User: The target is the Stage 0 sporulation protein A homolog from Clostridia: MLQLGICDDDKHMLTYLTKLCSGILPEAGIEAFYNGMDLLSSSTEFDIILMDISMGKMNGLETIKQLRSRTPSRTPHRPAVIFITAYDDYVFDAFDLFAFQYLLKPLDEEKFEKILKMAAAECEEHTDEKALFFHTKTDHIRVCPSQIFYVESNLRKVVIHTEKEAFEIYATMNDLEKHLGSRFYRCHRGFLVNLEKINSYNRQTIGLTDGSSLLLSKTRYSEFVDTYMHFLKRGEQ

The starting minibinder is: RRRRRRRRERREFLQKLLLFRYYYRGEDEEFVELFAEFKKVYREVEGGGSDEENDEKLEAIMKKLKPVIEELLKKLQ

Here is the predicted structure of the unmutated complex.
């Protein structure tokens, strides 16, 4: 189910946008916020954000900057940010934030419906990735590769760390490396990292968006940097 | 008038260009150069320095950008 966040300090605008979006995307979850700090404090991971720029203490540009810095996007599709504002002065700032769109008030509803449906379709396309099935001792677990943060070796088993849980299967790191493909990198003999989940790195460690920290083999650092830079370029094309 | 039509066309182009930039994160040399020039001239036009020469310059850059964007989008698919 799509999660849609709407942020505007004008109560009438929030009511209007909520009603409009409910009509366009009747199955979406919608949360409305009067300010950026409340949006940033929400535990909801939004797929689409409608953001007013001209708000009191924290404007919409700063709100999105902070959002992206704490959970760097692994793809250009999440969250899809649509700015809705009375001013056209900030359009190039929206370019720098890789916004999905920049719309002026008063809103052209026909154009807005088209844009919102395009953003929703991008989120659904992302969820169509082929799921993987793993068998543990007691369970069958379905997981998409995009939900995996890293794989960790544990003797004759591996531990698969996902957004929701970690689980063990009987497999080797080499088996998983081959099966998961080039989205994952063997950064250490004991770790296989999802390149989409990387937040930071240095010569010794890789930091992930969930706060995890993995060892990076000293001898693999140069190859890792080359691999990760190629990964970033491929995603930019 | 002509200024109102030009302003509407520029806004429509900006929206297409923004959506393009949402998808295209690359640094194609021709695109980067044309986009930098576009931003510079656009700010001059909107900053009250608008005259026929600047309006024509902006339209020329938009015309050059369109085929570059189209080619880059084809490579994404």
């Amino acid at each position: 189910m799509l999660q849609l966040g709407i942020c505007d300090d004008d109560k009438h605008m929030l009511t209007y946008l909520t009603k409009l979006c409910s009509g366009i995307l009747p199955e979406a979850g919608i949360e409305a916020f009067y300010n950026g700090m409340d949006l940033l404090s929400s535990s909801t991971e939004f797929d689409i954000i409608l953001m007013d720029i001209s708000m009191g203490k924290m404007n919409g540009l700063e709100t999105i900057k902070q959002l992206r810095s704490r959970t760097p996007s692994r793809t250009p599709h999440r969250p899809a940010v649509i700015f809705i504002t009375a001013y056209d002065d900030y359009v190039f700032d929206a370019f720098d934030l890789f916004a999905f769109q920049y719309l002026l008030k008063p809103l052209d509803e026909e154009k807005f419906e088209k844009i919102l449906k395009m953003a929703a379709a991008e989120c659904e396309e992302h969820t169509d990735e082929k799921a993987l099935f793993f068998h543990t001792k007691t369970d069958h677990i379905r997981v998409c590769p995009s939900q995996i943060f890293y794989v960790e070796s544990n003797l004759r088993k591996v531990v698969i760390h996902t957004e929701k849980e970690a689980f063990e299967i009987y497999a080797t790191m080499n088996d998983l490396e081959k099966h998961l493909g080039s989205r994952f990198y063997r950064c250490h003999r004991g770790f296989l990292v999802n390149l989409e989940k990387i937040n930071s790195y240095n010569r010794q460690t890789i930091g992930l968006t969930d706060g995890s920290s993995l060892l990076l083999s000293k001898t693999r650092y140069s190859e890792f940097v080359d691999t990760y830079m190629h990964f970033l370029k491929r995603g930019e094309q | 008038r002509r200024r109102r039509r030009r302003r509407r066309e520029r806004r429509e182009f900006l929206q297409k260009l923004l959506l393009f930039r949402y998808y295209y994160r690359g640094e194609d040399e021709e695109f980067v150069e044309l986009f930098a020039e576009f931003k510079k001239v656009y700010r001059e036009v909107e900053g009250g320095g608008s005259d026929e020469e600047n309006d024509e310059k902006l339209e020329a850059i938009m015309k050059k950008l369109k085929p570059v964007i189209e080619e880059l989008l084809k490579k994404l698919q």

Reply: Every structure and binding outcome here is computed, not measured.

User: Is predicted binding diminished in the L14A/L18I mutant?

Reply: Yes, diminished. In the binder's first helix, L14 lies against target V91, F92 and F95, whereas alanine reaches only V91. I18 trades target A94 for V91 and A99, and the binder shifts. Lost coverage of the aromatic rings may be the cost.

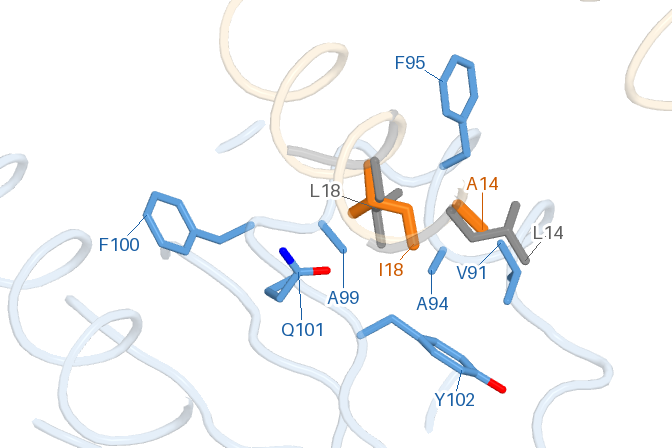
L14A/L18I near target V91, F95 and Y102, with old side chains gray, new ones orange and target residues blue. Dashes in these pictures mark polar contacts in a single prediction; the discussion ignores those that don't recur across predictions.

User: Does Q15N/L18I/Y23R do anything to binding at all?

Reply: Yes, it strengthens predicted binding and becomes the incumbent. R23 turns a hydrogen bond with target E122 into a salt bridge. N15 keeps the backbone hydrogen bond to target Q101 but loses those to Y102 and K111, while I18 settles against V91, A99, Q101 and Y102. The charge pair plausibly helps, though no mutation is isolated.

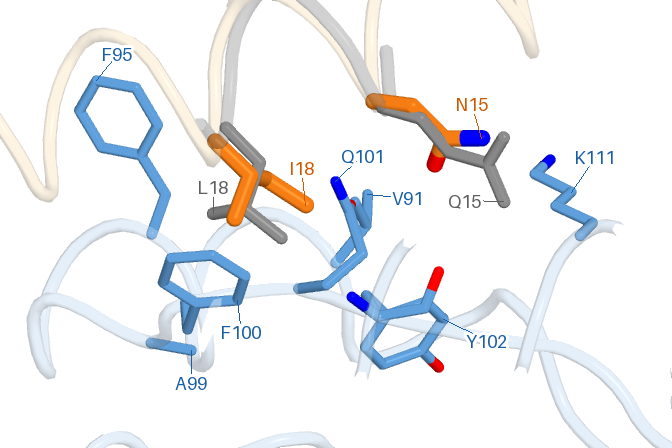
Q15N and L18I beside target Q101, Y102 and K111.

User: Would R21S/R25I make the binder better?

Reply: Probably not; it looks far worse, with no reliable placement on the target. Binder R21 lies along target F95 and F98, and R25, in the following loop, touches F98 and hydrogen-bonds to the P76 backbone. Shorter side chains probably lose that reach.

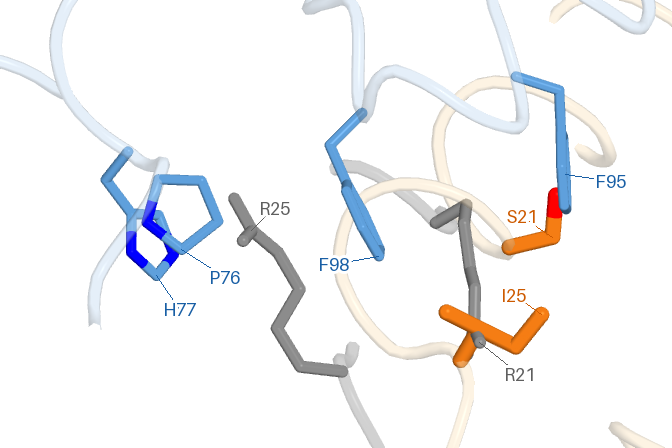
R21S/R25I near target P76, F95 and F98.

User: Tighter or looser binding after L17A/F35Y?

Reply: Much looser, by prediction, and the docking becomes uncertain. Binder L17 touches target F95, and F35, in the second helix, touches F92 and F95. An added hydroxyl may suit that greasy patch poorly.

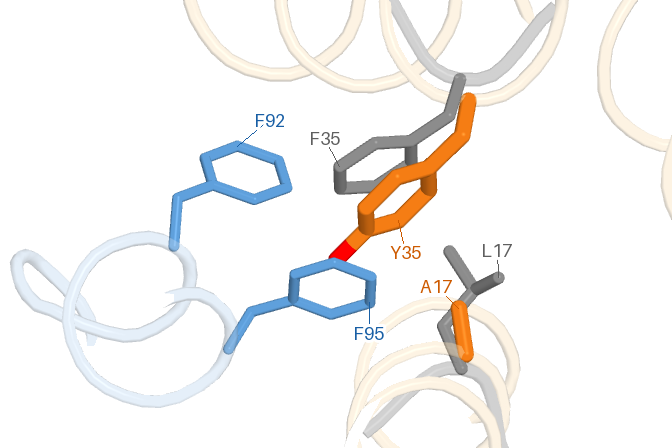
L17A/F35Y beside target F92 and F95.

User: If you tried L17R/I18Q, what outcome would you anticipate?

Reply: A steep predicted decline, with no trustworthy complex. Polar groups replace hydrocarbon facing target F95, V91, A99 and Y102, and burying them is probably costly.

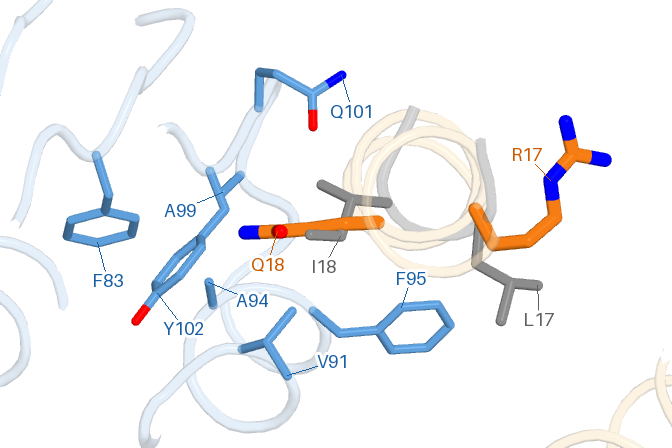
L17R/I18Q near target V91, F95 and Y102.

User: Is binding better after L17M/K39M/R43F, or not?

Reply: Not. It's predicted to be far worse, and no clear binding mode emerges. In the incumbent, L17 meets target F95, K39 rests against F92, and R43 just grazes F92. Removing positive charge near target D89 may hurt, but the contacts don't settle it.

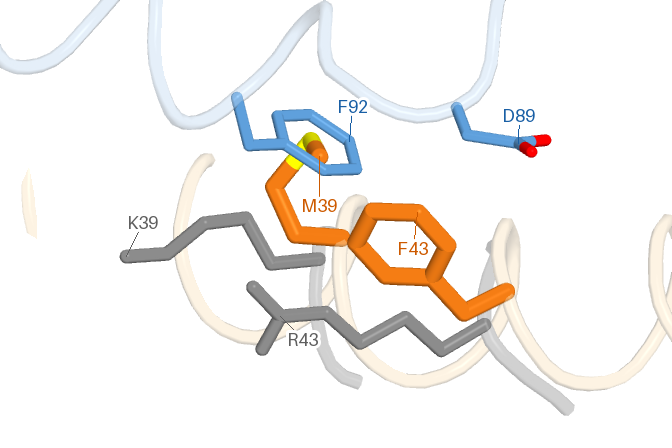
K39M and R43F near target D89 and F92.

User: Is binding diminished in the L17A/E46K mutant?

Reply: No; it is predicted to be enhanced, and this is the new incumbent. Binder E46 has no lasting contact, whereas K46 forms salt bridges with target D88 and D89, a likely source of the gain. A17 only brushes target F95, which I18 now reaches. Since L17A is tolerated here, F35Y looks the likelier culprit in their earlier pairing.

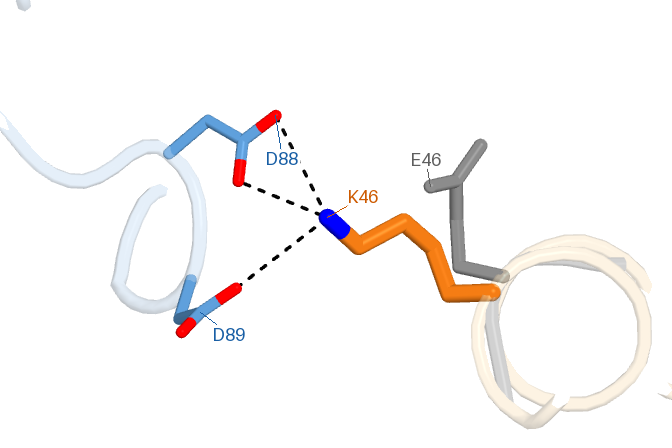
E46K beside target D88 and D89.

User: Does A17E/L76I do anything to binding?

Reply: Yes, it greatly weakens predicted binding. E17 touches target F95 more than alanine does, but brings a charge to a nonpolar ring. In the binder's third helix, I76 loses leucine's contact with target L232. Either could be responsible.

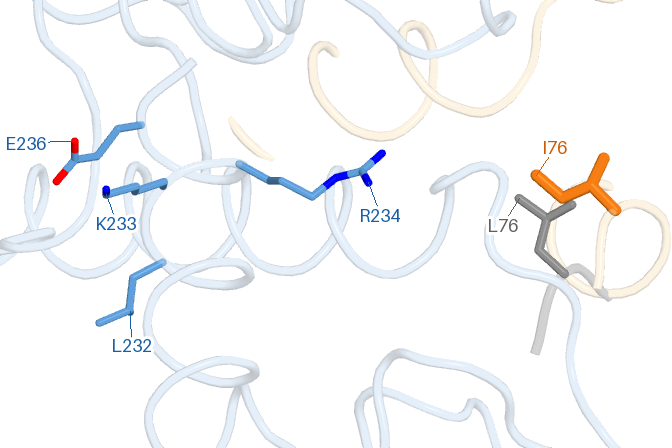
L76I near target L232, K233 and R234.

User: Would I18H/K46A make the binder better?

Reply: Probably not; it looks much worse, and the model cannot place it convincingly. Histidine puts a polar ring among target V91, F95, A99 and Y102, while alanine cannot form the salt bridges to D88 and D89.

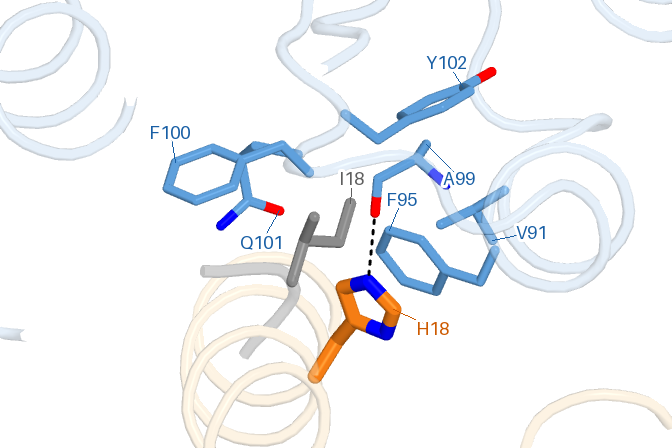
I18H among target V91, F95, A99 and Y102.

User: Tighter or looser after R21Y/R25M?

Reply: Far looser in the prediction, with no settled orientation. Both replacements could in principle cover target F95 or F98, so bulk alone seems insufficient. At least one arginine may matter for its shape or charge.

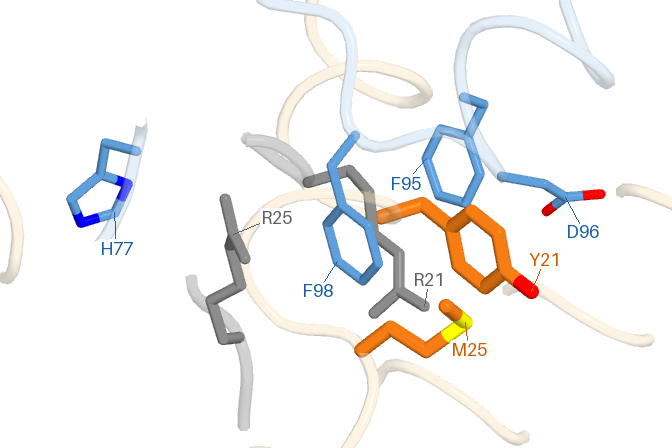
R21Y/R25M near target F95, D96 and F98.

User: What would you anticipate from L14I/K39E/R43E?

Reply: A large predicted decline, leaving the binder's position unresolved. All three sites border target F92, and L14 also meets V91. The glutamates may be repelled by nearby target acids such as D96, and isoleucine's branching may fit less well.

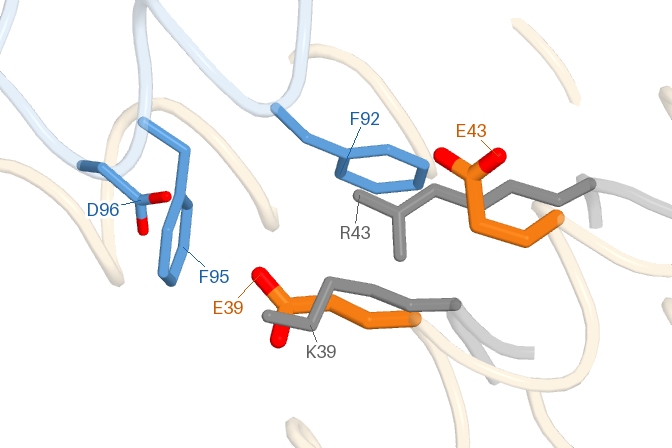
K39E and R43E near target F92, F95 and D96.

User: Is binding better after L19F/Y22M/R25N, or not?

Reply: Not. It's computed to be far worse, without a dependable docking. Binder L19 contacts target F100 and R25 contacts F98. Y22 nestles among target H77, A80, A99 and F100 and hydrogen-bonds to the H77 backbone. Methionine lacks its ring and hydroxyl, though the other mutations may contribute.

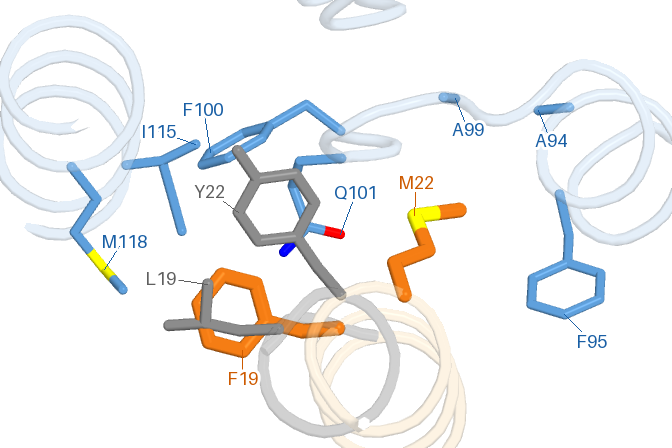
L19F and Y22M near target A99, F100 and M118.

User: Is binding diminished in the R11M/G26E mutant?

Reply: No; the prediction has it enhanced, and it takes over as incumbent. Binder R11 leans on target L104, whereas M11 only skims L104 and D88. Loop position 26 has no persistent target contact before or after, and binder R25 now approaches the similarly charged target R68. These contacts don't explain the gain.

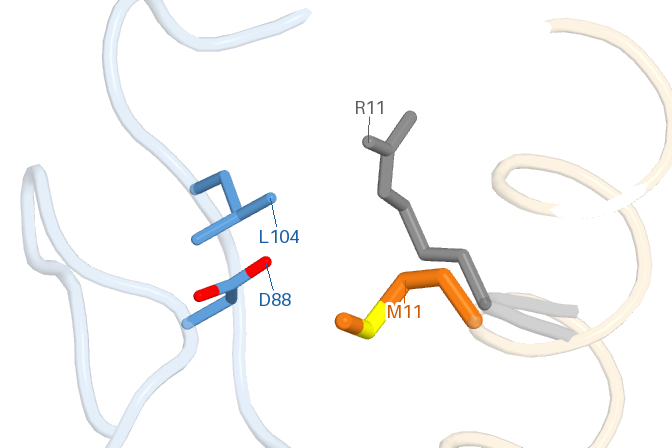
R11M beside target D88 and L104.

User: Does E29A/F35K do anything to binding?

Reply: Yes, it sharply weakens modelled binding. Binder position 29 stays clear of the target. K35 still touches target F92 and F95 and adds a salt bridge to D96, but binder Y22 and R25 lose hydrogen bonds to the backbone of target H77 and P76.

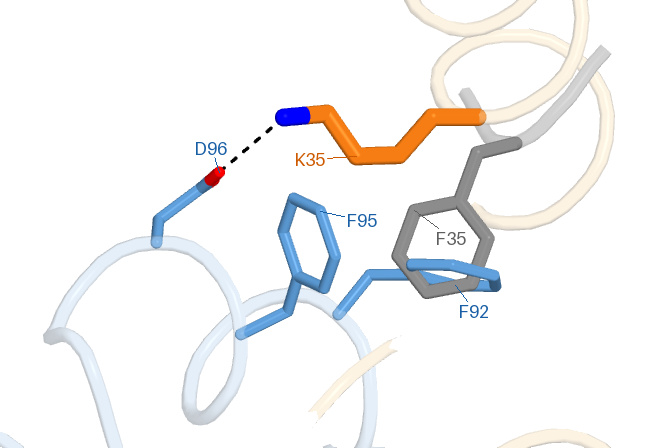
F35K beside target F92, F95 and D96.

User: Would F13V/F35K make the binder better?

Reply: Probably not; it looks far worse too. Binder position 13 makes no regular target contact either way. The D96 salt bridge reappears and the same hydrogen bonds vanish. F35K is common to both mutants, suggesting that a charge pair cannot make up for phenylalanine's ring here.

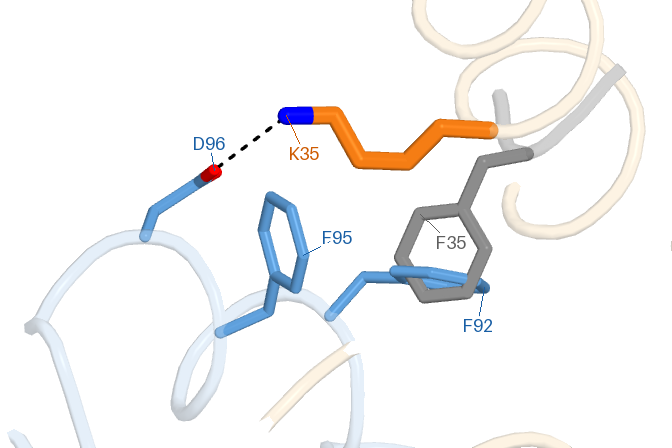
F35K near target F92, F95 and D96.

User: Tighter or looser after R7H/Y42F?

Reply: Neither, really, as predicted, so the incumbent stays. Unlike the arginine, H7 hydrogen-bonds to target D88, and binder M11 gains contacts, to no net benefit. F42 meets target F92 just as tyrosine does, so the hydroxyl seems dispensable.

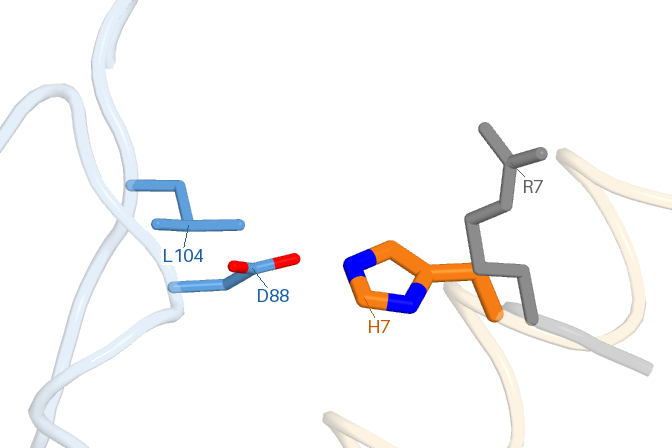
R7H beside target D88 and L104.

User: What would you anticipate from A17D/R25W/Y42M?

Reply: A severe predicted decline, with no credible arrangement. D17 puts a charge by target F95, W25 replaces the arginine that hydrogen-bonds to the P76 backbone, and M42 removes a ring from beside F92. Their effects can't be separated.

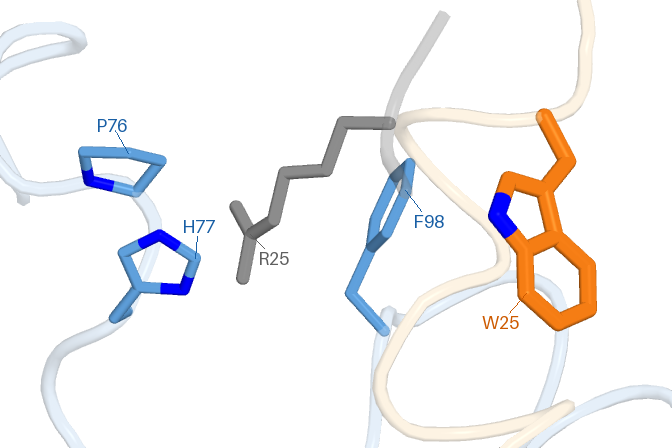
R25W near target P76, H77 and F98.

User: Which design is best overall, and what does this target want?

Reply: The best, predicted to bind far better than the start and with a confidently modelled interface, carries R11M/Q15N/L17A/L18I/Y23R/G26E/E46K: RRRRRRRRERMEFLNKAILFRYRYREEDEEFVELFAEFKKVYREVKGGGSDEENDEKLEAIMKKLKPVIEELLKKLQ

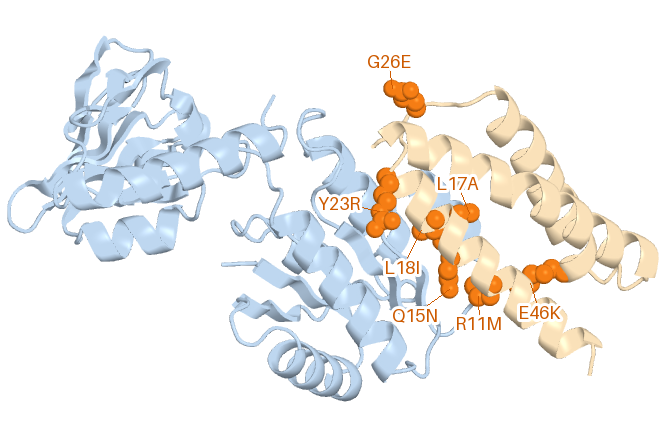
The final complex, with the target pale blue, the binder pale orange and side chains differing from the start as orange spheres.

The predictions favor nonpolar cover for target V91, F92, F95 and F100: binder L14, I18 and L19 in the first helix, and F31, F35, F38 and an aromatic residue at 42 in the second. Binder N15 and Y22 add hydrogen bonds to target Q101 and H77, while R21 and R25 lie against F98.

Around this patch, they favor positive charge: binder R23 for target E122, K46 for D88 and D89, and probably K39 and R43. They disfavor polar side chains at binder 18 and 35, charges at 17, where alanine suffices, and replacing Y22 or the arginines at 21 and 25. Every mutant combines mutations, so these preferences remain inferences.